# Mutations in a minibinder against a Chloroflexota CinA C-terminal domain-containing protein

The target was a CinA C-terminal domain-containing protein from Chloroflexota.

Target sequence: MEVEKIAEILSANGKTVSVAEADTAGLIGYMLGSVPGSSKYFPGGVIAYTGGLKEKVLGVADDVAPTHGTVSSEMAIGMAKGVRELTGTDYAVSTTGVTGPAAGRSGLPIGTFWIGLSVKGGQDTAIEIHLEGDRDACKRGAAQMALDLLGTELGG

Starting binder sequence: MRERRRLRARIGGNEAEIVSAEDVAGGYVRQVARLRRPDGTESPELRVMQRPEGQIRSLRLHRRLMAGNPDFTQLFELLLRDAERR

This is the structural model for those sequences.
């Protein structure tokens, strides 16, 4: 779903969304904030790029990263729920994944991402996706897929 | 502890299989599914996680999200059949 349509639906329904980003590095927030009037539906989010911020800022349980890794369903759900609670929004989306050029500590293939969704009074869910391309293509694809997950929840 | 039985079905000439379904911490279910094609190749694994009481709704959400992927469409059919039988 296009970000302008997401903005229209959120604004029309008086609903809000926050983001928790790792390797997308604020790109989801940029896209949501790019629509004029975005402060009505988008109060903000957290970029948890380096170690400890997922736990310290988003309140992800300390055992998630050592048990499941930072690129995992548990991390994606914990990040989305954490930022939704922190910001008091109706919805939150999260991304965590591997952009390269090196596979990093996870050992997972480059382009592996988990996309999470948390809904106030509703569901927490995550899905693994596999993206093609270089580092920039992976970041852009993951950000768009997080918006697509949000848009699908909103009715699209 | 009763382990969930691996479920298989033929869908569109492919063999679809639930590879694992686990109850995990926080009251979530993590599921993995894949296709084996007639030529013996396998699809990428479909991996999802959601709460049991919202499993059908979450699977339908992910199916809509992934509607452009014919392998995942078949795998969501299998996962939904399993969830609806419980």
């Amino acid at each position: 779903m296009e970000v302008e349509k997401i903005a229209e639906i959120l604004s029309a329904n008086g609903k809000t969304v926050s983001v928790a980003e790792a390797d997308t590095a604020g790109l989801i927030g940029y896209m949501l904030g790019s629509v004029p009037g975005s402060s009505k539906y988008f109060p903000g989010g957290v970029i948890a790029y380096t170690g400890g911020l997922k736990e310290k800022v988003l309140g992800v349980a300390d055992d998630v990263a050592p048990t499941h890794g930072t690129v995992s369903s548990e991390m994606a759900i914990g990040m989305a729920k954490g930022v939704r609670e922190l910001t008091g929004t109706d919805y939150a989306v999260s991304t965590t994944g591997v952009t390269g050029p090196a596979a990093g500590r996870s050992g997972l293939p480059i382009g592996t991402f988990w996309i999470g969704l948390s809904v106030k009074g509703g569901q927490d869910t995550a899905i693994e996706i596999h993206l093609e391309g270089d580092r920039d293509a992976c970041k852009r694809g993951a950000a768009q897929m997080a918006l697509d997950l949000l848009g699908t929840e909103l009715g699209g | 502890m009763r382990e969930r039985r691996r479920l298989r079905a033929r869908i569109g000439g492919n063999e679809a299989e639930i590879v694992s379904a686990e109850d995990v911490a926080g009251g979530y279910v993590r599921q993995v599914a894949r296709l084996r094609r007639p030529d013996g190749t396998e699809s990428p694994e479909l991996r999802v996680m959601q709460r049991p009481e919202g499993q059908i709704r979450s699977l339908r959400l992910h199916r809509r999200l992934m509607a452009g992927n014919p392998d995942f469409t078949q795998l969501f059919e299998l996962l939904l059949r399993d969830a609806e039988r419980r």

All structures and changes in binding were computed predictions, not laboratory measurements.

## The pairing strand and the first helix

R51Y probably left the binder holding the target less tightly than the starting design, the initial reference. On the binder's fourth strand, R51 had formed a salt bridge with target D124, despite the like charge of target K81 nearby. Tyrosine still touched D124 but could not pair with its charge, and binder Y28 lost its hold on the same aspartate.

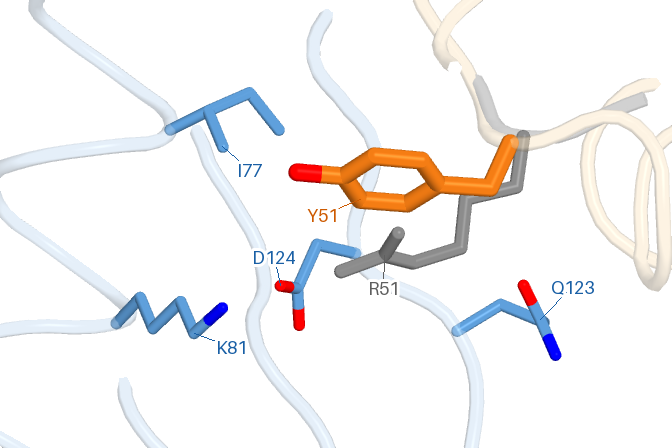
R51Y beside target I77, K81, Q123 and D124, with the old side chain in gray, the new one in orange and target residues in blue. Throughout, dashed lines are the polar contacts of just the one model drawn; the text goes by what most predictions agree on, which may be fewer bonds.

R64L was predicted to render the binder far less potent at binding. R64, on the binder's first helix, had rested against target T152, whereas the mutant could not be placed reliably. A long, polar side chain may suit this site better than leucine.

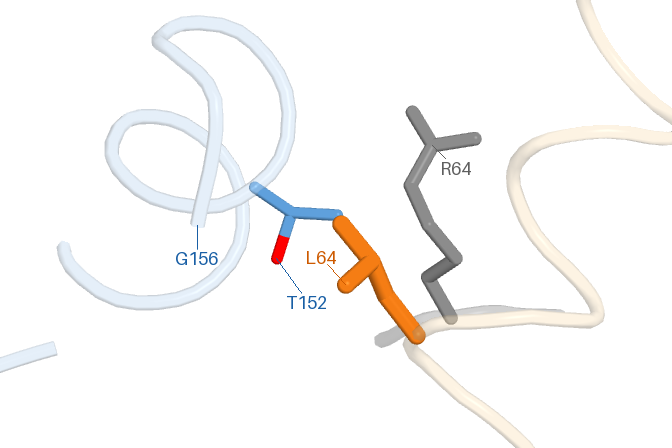
R64L, laid onto the reference pose, near target T152 and G156.

Against the reference, M49K was predicted to give a much poorer binder. Lysine kept this strand position's backbone hydrogen bonds to target T125 and A126, still touched target S73 and I77, and gained a salt bridge with target E74, while binder R57 lost contact with target Q123. The ion pair perhaps failed to repay the cost of putting a charge against nonpolar I77.

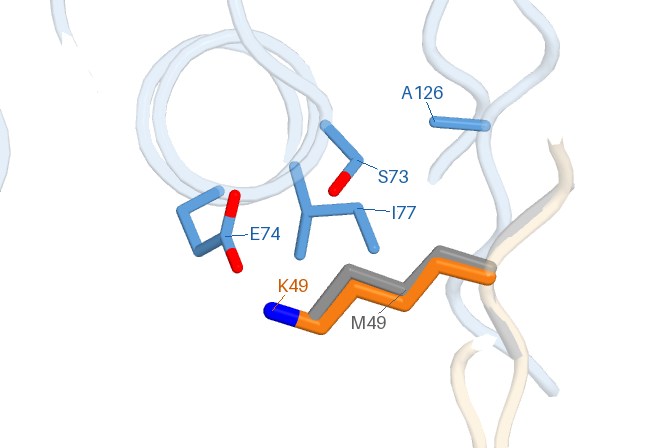
M49K with target S73, E74, I77 and A126.

For the L65I mutant, modelled binding deteriorated sharply. Leucine, on the first helix, had fitted against target M145, D148 and L149. Isoleucine traded M145 for target T152, and binder R57 again parted from target Q123. Since both isomers are hydrophobic, shape seemed to matter.

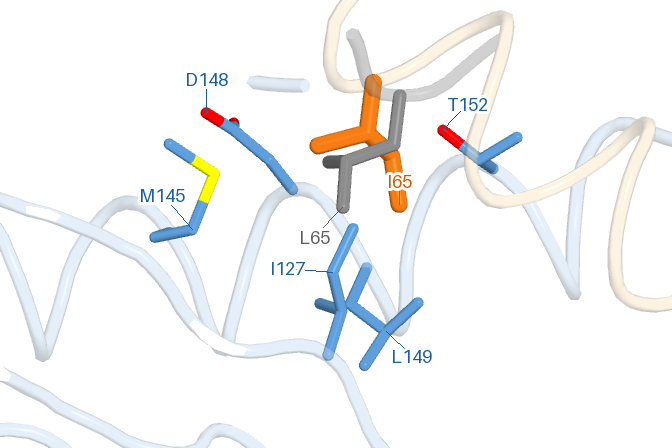
L65I among target I127, M145, D148, L149 and T152.

## The sheet and the surroundings of target I127

Together, R30H, R47K and M66Q probably left binding far weaker, and no dependable complex was predicted. Binder strand residues R30 and R47 had formed salt bridges with target E74 and E128, respectively, with R47 also lying against target W114. Binder M66 had only grazed target I127. No single mutation could be blamed.

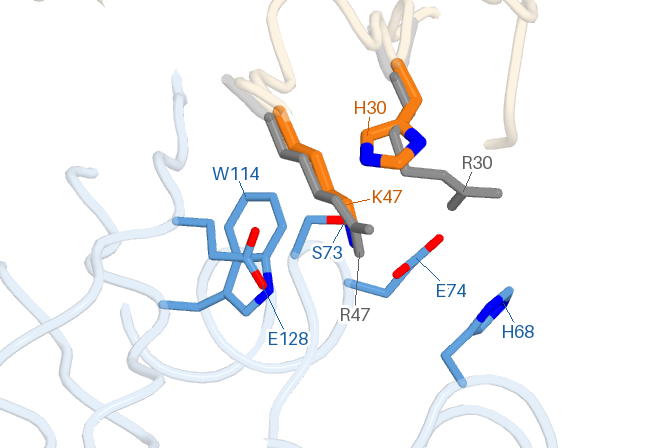
R47K and R30H with target H68, S73, E74, W114 and E128.

L46H rendered the binder much less potent in its predicted binding. The fourth-strand leucine had leaned on target I127, and with histidine the binder's placement became uncertain. A polar ring was plausibly a poor partner for that aliphatic side chain.

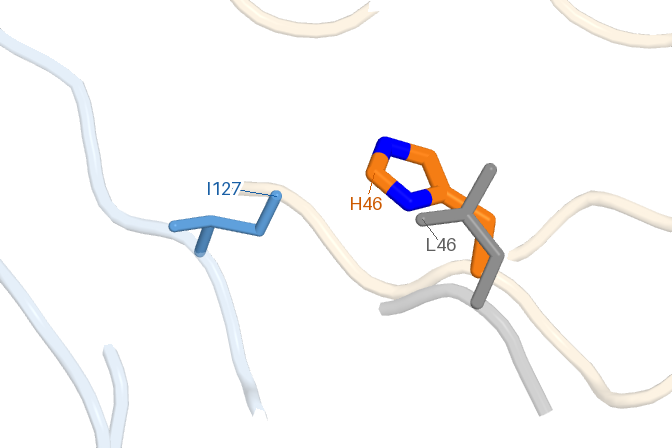
L46H next to target I127.

Relative to the reference, Y28M was predicted to make a far poorer binder. On the third strand, methionine preserved contact with target I77 and D124 but lacked tyrosine's hydrogen bond to D124, a possible cause. Binder R57 and R64 also lost contact with target Q123 and T152, respectively, although binder M66 reached target I129.

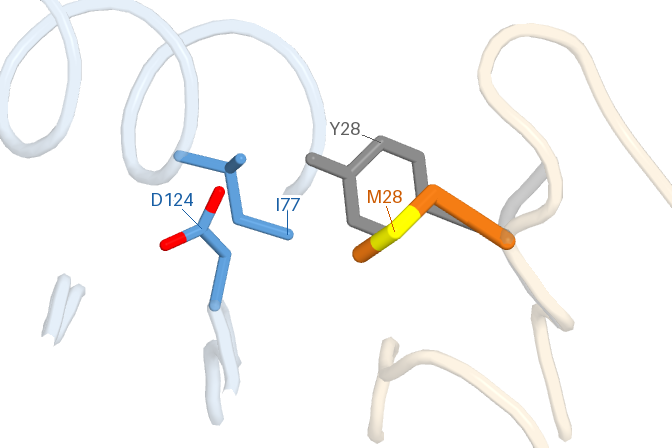
Y28M with target I77 and D124.

For the H62L mutant, predicted binding improved, and it became the reference. Histidine, on the first helix, had touched target T125 and I127 and hydrogen-bonded to T125. Leucine retained only the I127 contact, suggesting that a nonpolar fit there was worth more than the hydrogen bond.

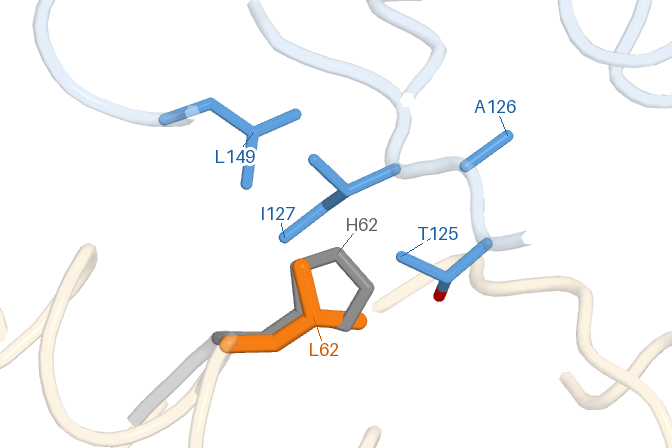
H62L with target T125, A126, I127 and L149.

## The rim and the third strand

E3R, V19L and G54Q together probably left modelled binding about as tight as before, and they were not kept. Binder positions 3, in a loop, and 19, on the second strand, had no stable target contact before or after. In another loop, Q54 settled against target Q123, which glycine had only brushed, but binder Q50 lost contact with target T125. These changes may have offset each other.

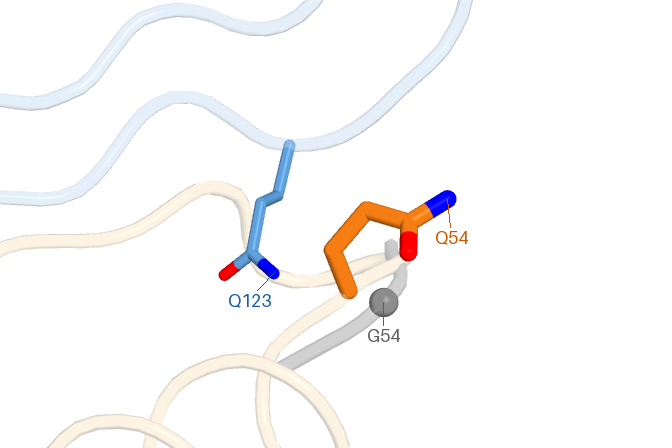
G54Q beside target Q123.

Y28R was expected to render the binder less potent at binding. Arginine merely skimmed target E74 and I77, giving up tyrosine's close fit against target I77 and D124 and its hydrogen bond to the latter. Binder R51 gained packing against D124 without making up the difference. As with Y28M, the ring and its hydroxyl appeared hard to replace.

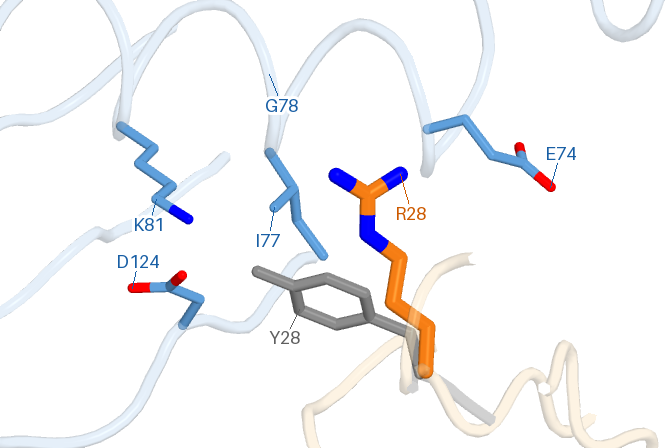
Y28R with target E74, I77, G78, K81 and D124.

Against the reference, the combination of V19L, P52E and D82S was predicted to give a better binder, and it was carried forward with H62L. These positions, in the second strand, a loop and the second helix, made no lasting target contact in either form. Binder R51 gained a backbone hydrogen bond with target D124, so the benefit may have come indirectly, from extended strand pairing. No mutation's share was isolated.

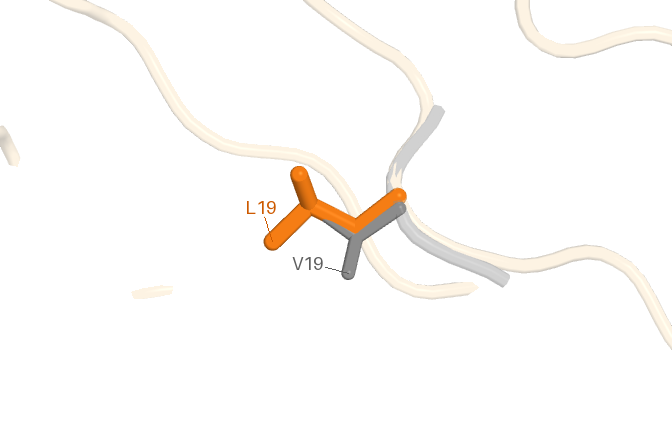
V19L, with no target residue close enough to be drawn.

For the R30K mutant, predicted binding persisted essentially unchanged, and arginine was retained. Lysine preserved the salt bridge from the third strand to target E74 and also lay against that residue. Either positive side chain seemed adequate.

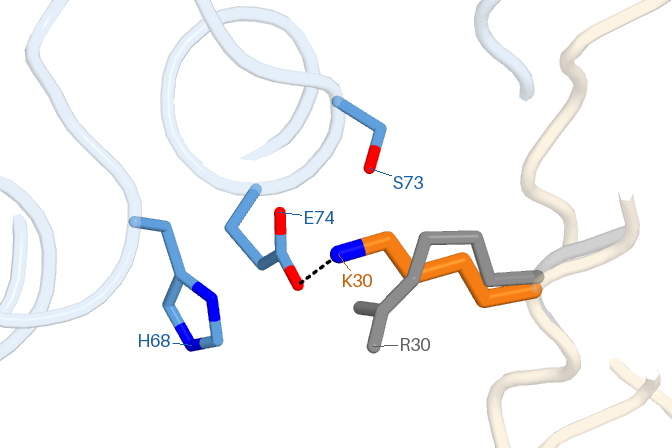
R30K with target H68, S73 and E74.

## The helices and the adjoining strand

L46Q, R51Q and M66Q together probably left the binder gripping the target far less tightly in the computed complex. Binder Q46 still touched target I127 and added a hydrogen bond to the backbone of target E128. Binder Q51 kept the backbone pairing with target D124, added a hydrogen bond to that backbone and met target Q123. Binder M66, by now resting on I127, gave way to a glutamine that only grazed it, while binder F76 gained contact there. Lost hydrophobic cover around I127 may have outweighed the new bonds, though the mutations were not separated.

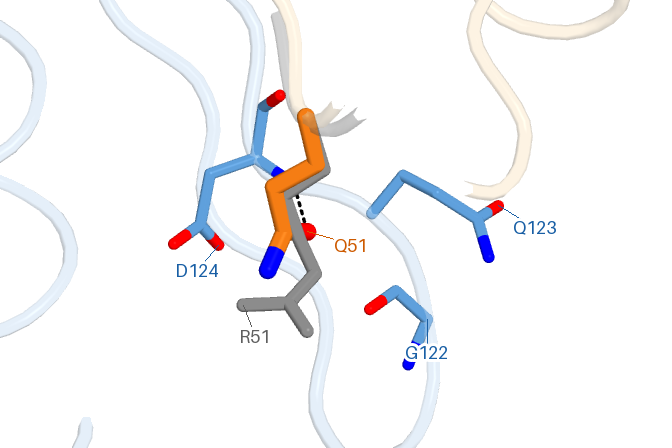
R51Q with target G122, Q123 and D124.

R57Q was predicted to render the binder far less potent at binding. Arginine had linked the first helix to target E153 through a salt bridge, and the mutant had no well-defined bound position. Neutral glutamine could not form that ion pair, which may explain the loss.

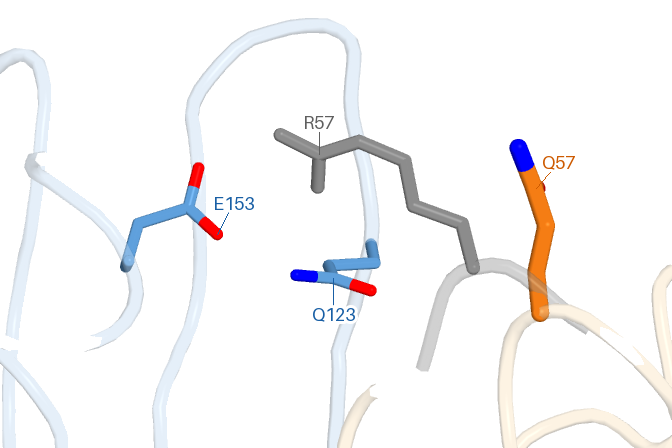
R57Q, laid onto the reference pose, with target Q123 and E153.

Compared with the reference, F76R was predicted to yield a much poorer binder, with no trustworthy placement. The second-helix phenylalanine had made only glancing contact with target I127, too little to explain the result. Arginine may instead have disturbed the binder's own hydrophobic packing.

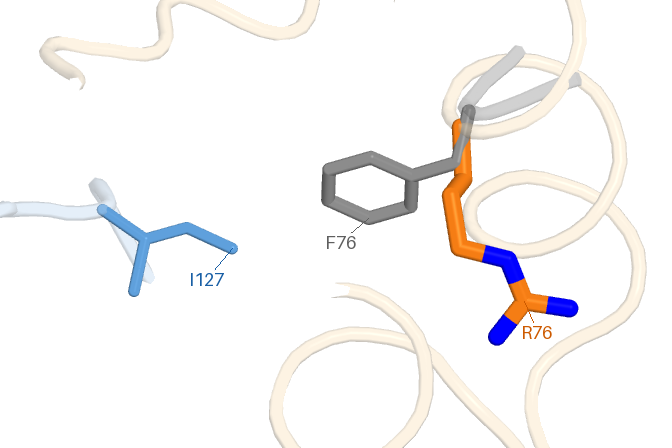
F76R, laid onto the reference pose, near target I127.

For the mutant combining R51K, L62F and M66R, computed binding deteriorated greatly, and no convincing complex emerged. Binder R51 had paired with the backbone of target D124, while binder L62 and M66 had both met target I127. Extra bulk and charge near I127 were plausible causes, but individual effects remained unresolved.

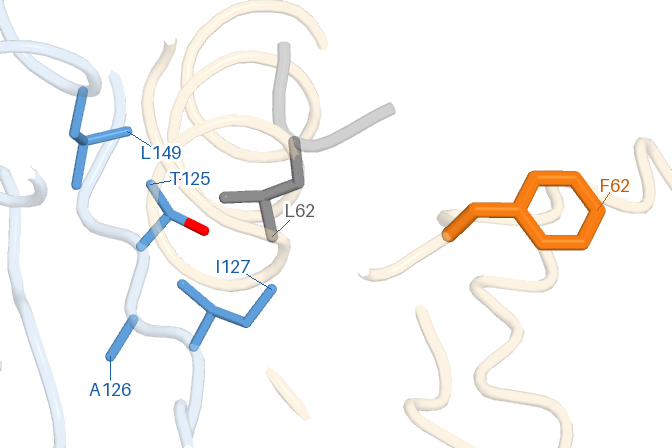
L62F, laid onto the reference pose, with target T125, A126, I127 and L149.

## The whole interface

The best design carried V19L, P52E, H62L and D82S. It was predicted to bind far better than the starting design, and its interface was modelled with confidence.

Final binder sequence: MRERRRLRARIGGNEAEILSAEDVAGGYVRQVARLRRPDGTESPELRVMQREEGQIRSLRLLRRLMAGNPDFTQLFELLLRSAERR

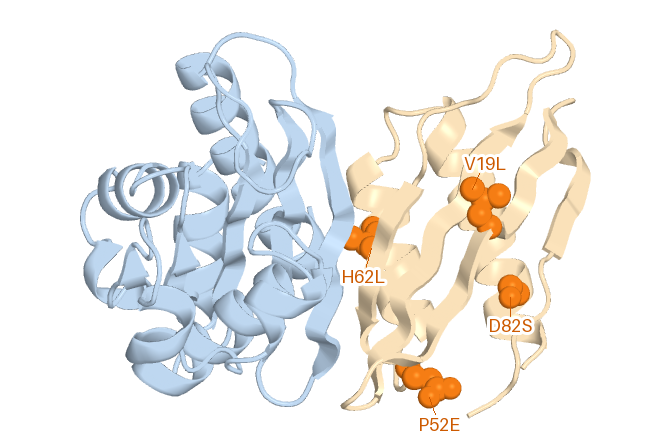
The final complex, with the target in pale blue, the binder in pale orange and side chains that differ from the start as orange spheres.

The predictions favored a binder strand whose backbone at positions 47, 49 and 51 paired with target E128, A126 and D124. Around it, they favored nonpolar side chains: binder L46, V48, L62 and M66 around target I127, M49 against target I77, and L61 and L65 along the target helix bearing L149. At the polar margins, they favored a tyrosine at binder position 28 to reach target D124, arginine or lysine at 30 for target E74, and arginine at 57 for target E153. The best design also kept binder R47 against target W114 and E128, R51 near target D124, and R64 against target T152.

The predictions argued against polar or charged replacements near target I127, including at binder F76, and against lysine at binder position 49, tyrosine at 51, leucine at 64 and isoleucine at 65. They did not reward an extra hydrogen bond or salt bridge gained at the expense of a nonpolar side chain.